# Reviewing a minibinder against a Prochlorococcus YCII-related domain-containing protein

The site on this YCII-related domain-containing protein from Prochlorococcus posed a problem of mixed chemistry. Its helices, strands and loops set hydrophobic side chains beside charged groups and exposed backbone, so a binder had to cover nonpolar surface while compensating any polar groups it took away from water. All structures and binding outcomes described here were predicted by computation, and none was measured in an assay.

Target sequence: MPFFIKTEIIKKEYLINHDLKQKIIHEHIDWIKKLKKEGINIKSGFLVDELKRPGDGGLLIIEINNYKNALKIIKNDPMIKNDLVEWKLNEWIDSNK

Starting binder, 63 residues: MFDYEKEFSRLLKEGKDKEIVKLWRDFQDYLANTGDYNDENVRLLWAMTIYVYSLESQGKVNL

Computed backbone of the complex, before any changes:
């Protein structure tokens, strides 16, 4: 079954109302937990460099049957629904098959 | 001035999850008291917040 990757970075222009934005992050974590309980093979996290420094954005990996179904799921991400991130969804093609 | 990014990175490397929760709370208090919500601090706070809420979701901490 195909793998899809959503990459994201937080929008700078949305730096106000920080309490609301923390609430949306909490909703994102709960959303991932719910999808995992439904049996969806999904992982989400943030990237760090060789010194464990954050700031290189987020990465979400999902195994699902096609791009359209991946997009339907990703559009329900609270971070995307609230327009907090610049994001892109791509299929990952294993070149070593 | 205290370097919250450096301390967060150190605690991540050492796997000290409970100390990260404390650092996250201290950083929030720092930001609330100073108003220093510049781009660097906001990005750091969001990374800490994602990590801490993930720990809670896994049952590793109680908030």
């Amino acid at each position: 079954m195909p793998f899809f990757i959503k990459t994201e970075i937080i929008k700078k222009e949305y730096l106000i109302n920080h309490d609301l934005k923390q609430k949306i992050i909490h909703e994102h974590i709960d959303w991932i937990k719910k999808l995992k309980k439904e049996g969806i093979n999904i992982k989400s996290g943030f990237l760090v460099d060789e010194l464990k420094r954050p700031g290189d954005g987020g990465l979400l990996i999902i195994e699902i049957n096609n791009y359209k179904n991946a997009l339907k799921i990703i559009k329900n991400d609270p971070m995307i629904k609230n327009d907090l991130v610049e994001w892109k969804l791509n299929e990952w093609i294993d070149s070593n098959k | 001035m205290f370097d919250y990014e450096k301390e967060f990175s150190r605690l991540l490397k050492e796997g000290k999850d409970k100390e990260i929760v404390k650092l996250w709370r201290d950083f929030q208090d720092y930001l609330a008291n100073t108003g220093d919500y510049n781009d660097e601090n906001v990005r750091l706070l969001w990374a800490m917040t994602i990590y801490v809420y993930s720990l809670e979701s896994q049952g590793k901490v109680n908030l």

The starting binder met the target mainly through helix 3, with further contacts from helix 1 and a loop. Each variant added one mutation to the incumbent, the best design up to that point, and was compared with it.

## 1. Ala47 to Leu

With Ala47 to Leu, the binder was predicted to rank below the incumbent, and the mutation was dropped. Ala47, on helix 3, had rested against target Phe46 and Pro54. The leucine variant could not be placed reliably on the target, so its contacts were unknown. A branched side chain may have been too large for a space that suited a methyl group.

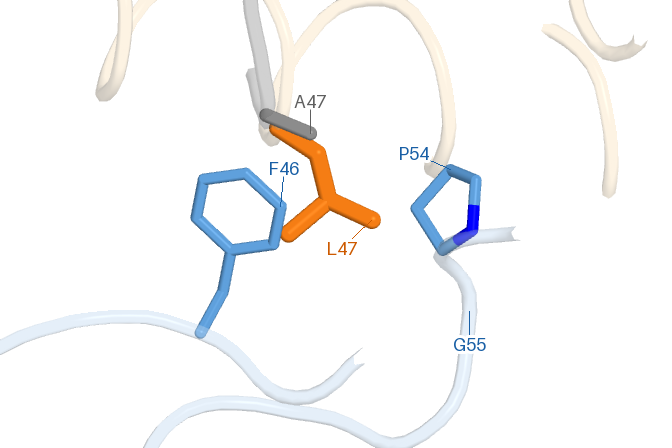
Ala47 to Leu, with the old side chain in gray, the new one in orange and target Phe46, Pro54 and Gly55 in blue. Here and below, any dashes link polar atoms that lie close in one sampled model; some don't hold up in repeat predictions, and the text doesn't count them.

## 2. Leu12 to Phe

Following Leu12 to Phe, the modelled complex was far less stable, so leucine stayed. On helix 1, it had lain against target Lys52, whose side chain offers a hydrocarbon stretch beneath its charge. No dependable bound arrangement emerged for the variant, leaving a poor fit of the rigid ring as only a possible cause.

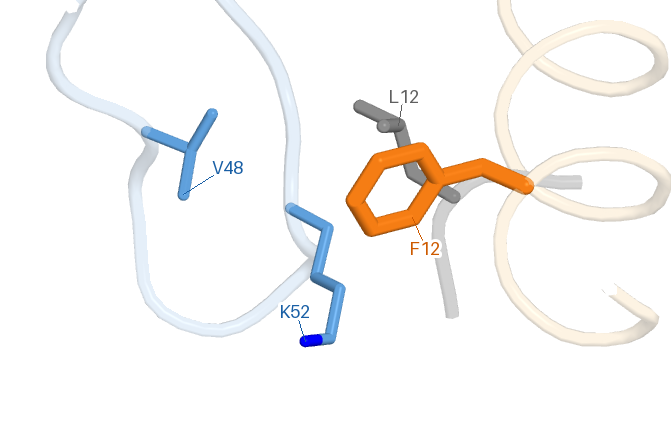
Leu12 to Phe beside target Val48 and Lys52.

## 3. Trp46 to Tyr

Here Trp46 to Tyr raised predicted binding greatly, and the variant became the incumbent. On helix 3, tryptophan had touched target Ile10, Lys21, Ile25, Met79 and Leu84. Tyrosine kept Ile10 and Met79, settled against target Glu8, Gly57 and Gly58, and formed a hydrogen bond to Glu8. The smaller ring probably fitted this recess while offering its hydroxyl to the carboxylate.

Elsewhere, binder Leu12 reached target Phe46, binder Val42 met target Ile10, and binder Arg43 hydrogen-bonded to the backbone of target Gly55, suggesting a closer fit overall.

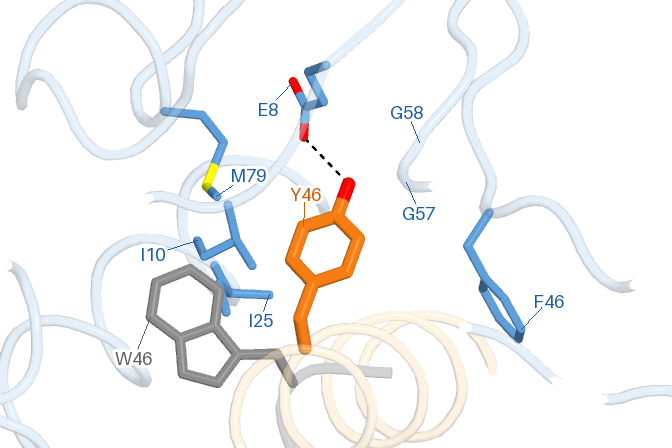
Trp46 to Tyr among target Glu8, Ile10, Ile25, Phe46, Gly57, Gly58 and Met79.

## 4. Ala47 to Tyr

Assessed for binding to the target, the Ala47 to Tyr variant was predicted to bind less strongly than the incumbent and was set aside. Tyrosine retained alanine's contacts with target Phe46 and Pro54, added Gly55 and Gly57, and hydrogen-bonded to the Gly57 backbone. Although binder Tyr46 also gained target Ile25, binder Glu5, Leu12 and Val42 lost target Arg53, Phe46 and Ile10, respectively. Together with the leucine result, this suggested that bulk at position 47 disturbed the binder's seating.

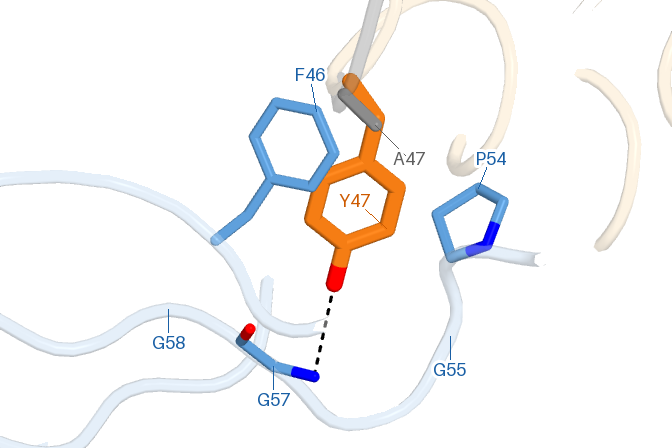
Ala47 to Tyr with target Phe46, Pro54, Gly55, Gly57 and Gly58.

## 5. Val42 to Ala

With Val42 to Ala, the design ranked above the incumbent in predicted binding and replaced it, carrying Tyr46 along. This helix 3 position exchanged target Ile10 for Leu15. Binder Arg43 took up Ile10, while binder Gln28 gained target His18 and binder Leu45 gained target Tyr14.

Binder Tyr37 left target His18, binder Asp39 lost its salt bridge to target Lys12, and Arg43 lost its hydrogen bond to target Gly55. Alanine favors helices more than the beta-branched valine does, and this or the repacking may have outweighed the losses.

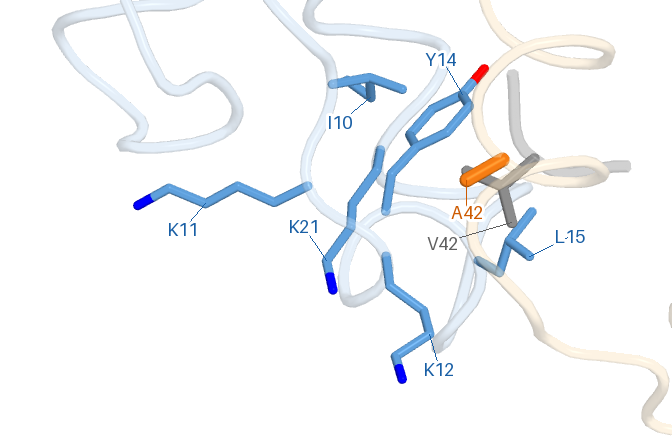
Val42 to Ala near target Ile10, Lys12, Tyr14 and Leu15.

## 6. Ser57 to Lys

Following Ser57 to Lys, the computed complex was much less stable, and serine was retained. From helix 3, it had only grazed target Ile29 and Lys33. Lysine lay against Ile29, formed a salt bridge with target Asp30 and hydrogen-bonded through its backbone to Lys33.

Further along the helix, binder Tyr46 lost a hydrogen bond that the incumbent made to the backbone of target Gly58, binder Leu45 left target His18, and binder Arg43 shifted from target Ile10 to Ile9. These distant changes may have cost more than the new contacts returned.

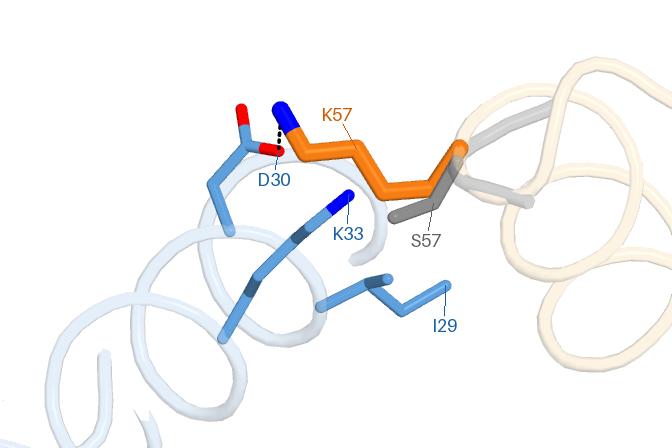
Ser57 to Lys beside target Ile29, Asp30 and Lys33.

## 7. Gln28 to His

Here Gln28 to His kept predicted binding about steady, and the incumbent stood. Glutamine, on helix 2, had touched target His18 and hydrogen-bonded to target Gln22. Histidine preserved both interactions and added a hydrogen bond to His18, while binder Tyr37 gained one to the backbone of target Leu15. Such bonds compete with water, which may explain the lack of a net benefit.

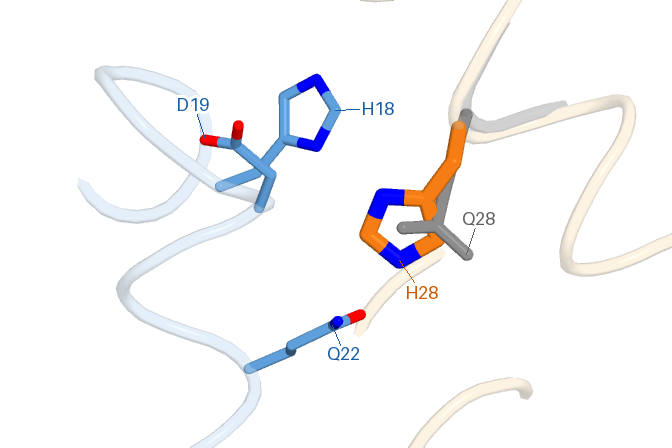
Gln28 to His with target His18, Asp19 and Gln22.

## 8. Glu5 to Trp

The Glu5 to Trp variant was expected to bind the target less strongly than the incumbent and was not kept. Glutamate, on helix 1, had leaned on target Arg53. Tryptophan instead covered target Pro54 and Gly55, and binder Asp39 gained contact with target Lys12. Removing a negative charge near the arginine might have been the cost, although no salt bridge had been modelled there.

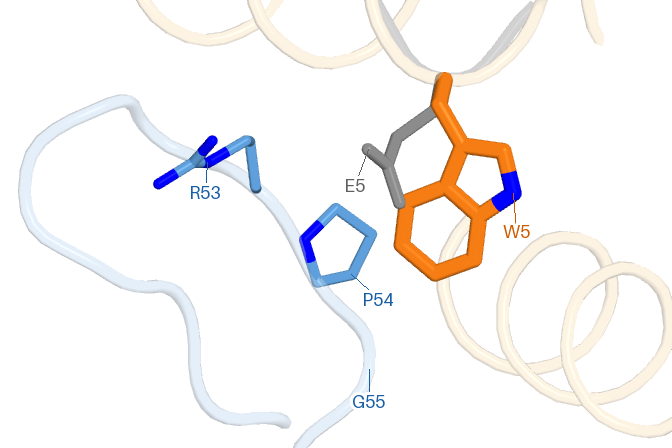
Glu5 to Trp beside target Arg53, Pro54 and Gly55.

## 9. Ala32 to Asn

With Ala32 to Asn, the binder was predicted to rank alongside the incumbent, so alanine remained. On helix 2, it had made only glancing contact with target His18, whereas asparagine formed a hydrogen bond to that residue. As at position 28, another polar partner for His18 seemed to be worth little.

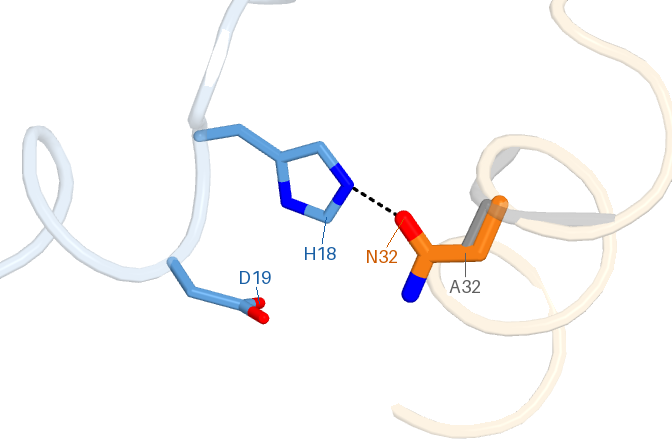
Ala32 to Asn near target His18 and Asp19.

## 10. Tyr46 to Phe

Following Tyr46 to Phe, the predicted stability of the complex fell sharply, and tyrosine was kept. Without the hydroxyl, the hydrogen bonds to target Glu8 and the Gly58 backbone disappeared. The ring still touched target Ile10 and Met79, but left Glu8, Gly57 and Gly58 for Ile25, and neighboring contacts rearranged.

Phenylalanine thus resembled the original tryptophan, which had also touched Ile25 and missed Glu8. The comparison implied that tyrosine's advantage depended on its hydroxyl, and that a smaller ring alone was insufficient.

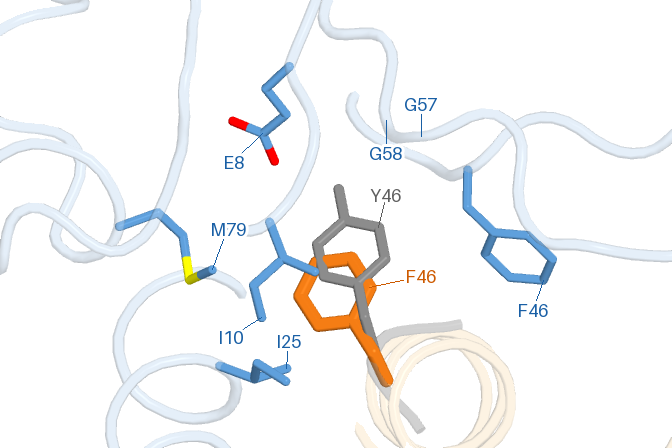
Tyr46 to Phe among target Glu8, Ile10, Ile25, Gly57, Gly58 and Met79.

## 11. Ser9 to Arg

Here Ser9 to Arg lowered predicted binding severely and was discarded. Serine, on helix 1, had nestled against target Lys52 and Arg53 and hydrogen-bonded to the Lys52 backbone. The variant yielded no trustworthy structure of the complex. A long cation plausibly could not reproduce serine's close approach to a loop that was already positively charged.

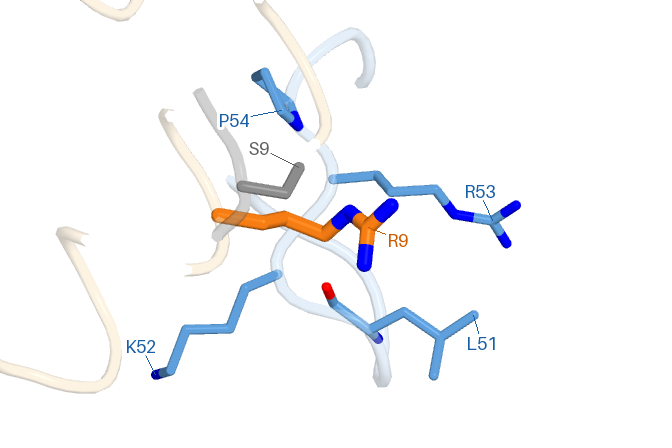
Ser9 to Arg with target Leu51, Lys52, Arg53 and Pro54.

## 12. Glu56 to Arg

When its binding was computed, the Glu56 to Arg variant held the target about as strongly as the incumbent, which stayed in place. Both side chains hydrogen-bonded from helix 3 to target His26, suggesting that the sign of the charge mattered little. Binder Leu12 lost target Phe46 and binder Tyr53 lost target Ile25 without an evident penalty.

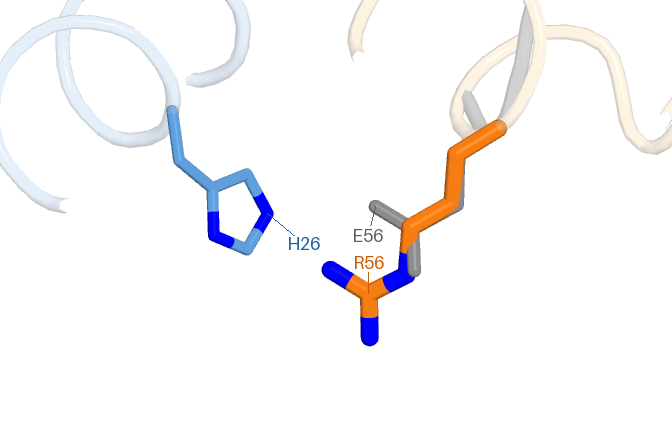
Glu56 to Arg beside target His26.

## 13. Ile50 to Phe

With Ile50 to Phe, predicted binding ranked about level with the incumbent's, and the mutation was not adopted. Isoleucine, on helix 3, had contacted target Phe46. The new ring also reached target Ile25, His28, Ile29, Ser44 and Gly45, while binder Leu12 lost target Phe46. There was apparently room for a larger residue, but the contacts did not explain why filling it brought no gain.

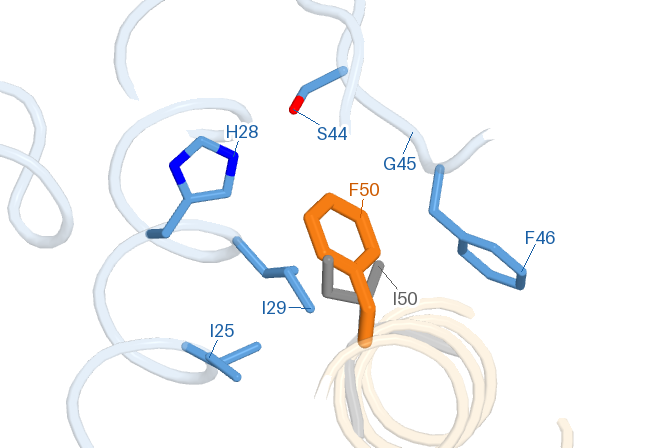
Ile50 to Phe among target Ile25, His28, Ile29, Ser44, Gly45 and Phe46.

## 14. Tyr51 to His

Following Tyr51 to His, the modelled complex was about equally stable, and tyrosine stayed. Either ring at this helix 3 position lay against target Phe46, and in the variant binder Ile50 also touched target Ile25. The smaller, more polar ring appeared sufficient for this contact.

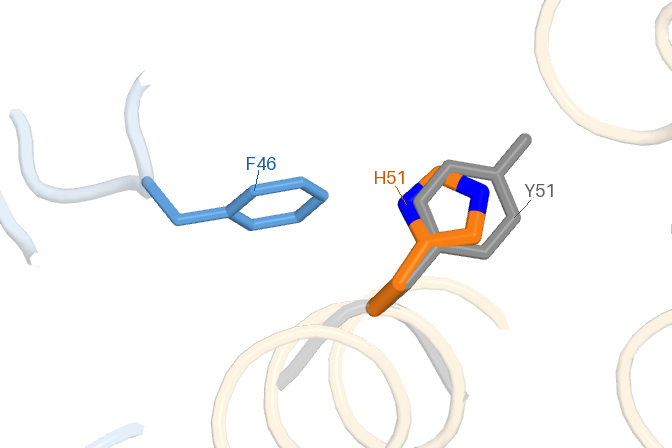
Tyr51 to His next to target Phe46.

## 15. Tyr53 to Phe

Here Tyr53 to Phe left predicted binding essentially unchanged and was not carried forward. Both rings spanned target Gln22, Ile25 and His26 from helix 3. Binder Thr49 lost its hydrogen bond to target Tyr14, and binder Leu12 lost target Phe46, at no apparent cost. In contrast to position 46, the ring seemed to serve without its hydroxyl.

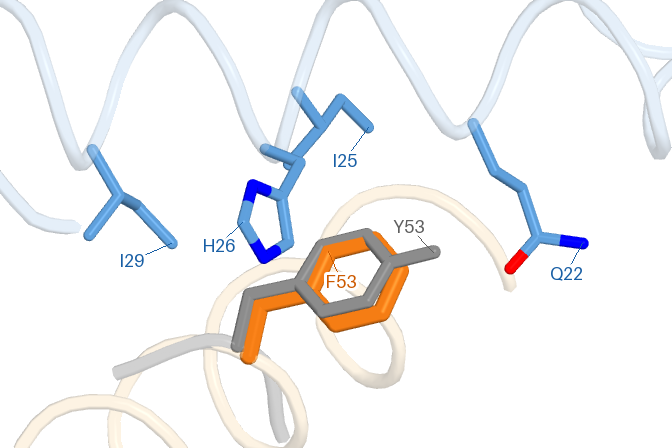
Tyr53 to Phe with target Gln22, Ile25, His26 and Ile29.

## 16. Tyr37 to Phe

The Tyr37 to Phe variant was predicted to bind the target about as strongly as the incumbent and did not displace it. Tyrosine, in a binder loop, had rested on target Leu15, and phenylalanine kept that contact while adding Ile16. This hydroxyl also appeared dispensable.

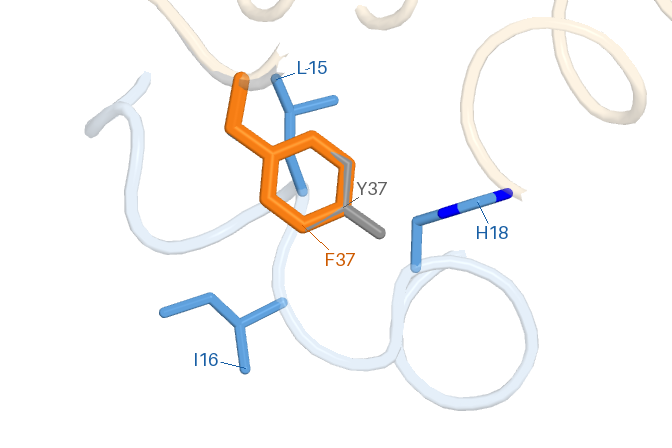
Tyr37 to Phe near target Leu15, Ile16 and His18.

## The final design and what the target favored

The best design was variant 5, which combined Trp46 to Tyr with Val42 to Ala. It ranked far above the start in predicted binding, and its interface was modelled with confidence.

Final sequence: MFDYEKEFSRLLKEGKDKEIVKLWRDFQDYLANTGDYNDENARLLYAMTIYVYSLESQGKVNL

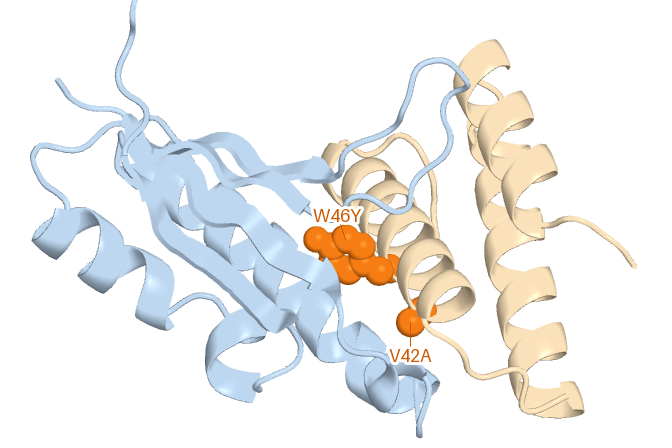
The whole final complex, with the target in pale blue, the binder in pale orange and the side chains from Val42 to Ala and Trp46 to Tyr as orange spheres.

The predictions favored an interface carried by binder helix 3. Position 46 called for tyrosine, with its ring against target Ile10 and Met79 and hydrogen bonds to target Glu8 and the Gly58 backbone. Nearby, alanine was preferred at binder position 42, against target Leu15, and at 47, against target Phe46 and Pro54. On helix 1, the small polar Ser9, the aliphatic Leu12 and the acidic Glu5 each suited the target loop around Lys52 and Arg53 better than the one alternative tried.

Other binder positions tolerated a substitution without predicted gain: hydrogen-bonding side chains at 28, 32 and 56, another ring at 37, 51 and 53, and a larger hydrophobe at 50. The predictions argued against removing the Tyr46 hydroxyl, placing long cations at 9 or 57, and adding bulk at 5, 12 or 47, even where the larger residue made new contacts of its own.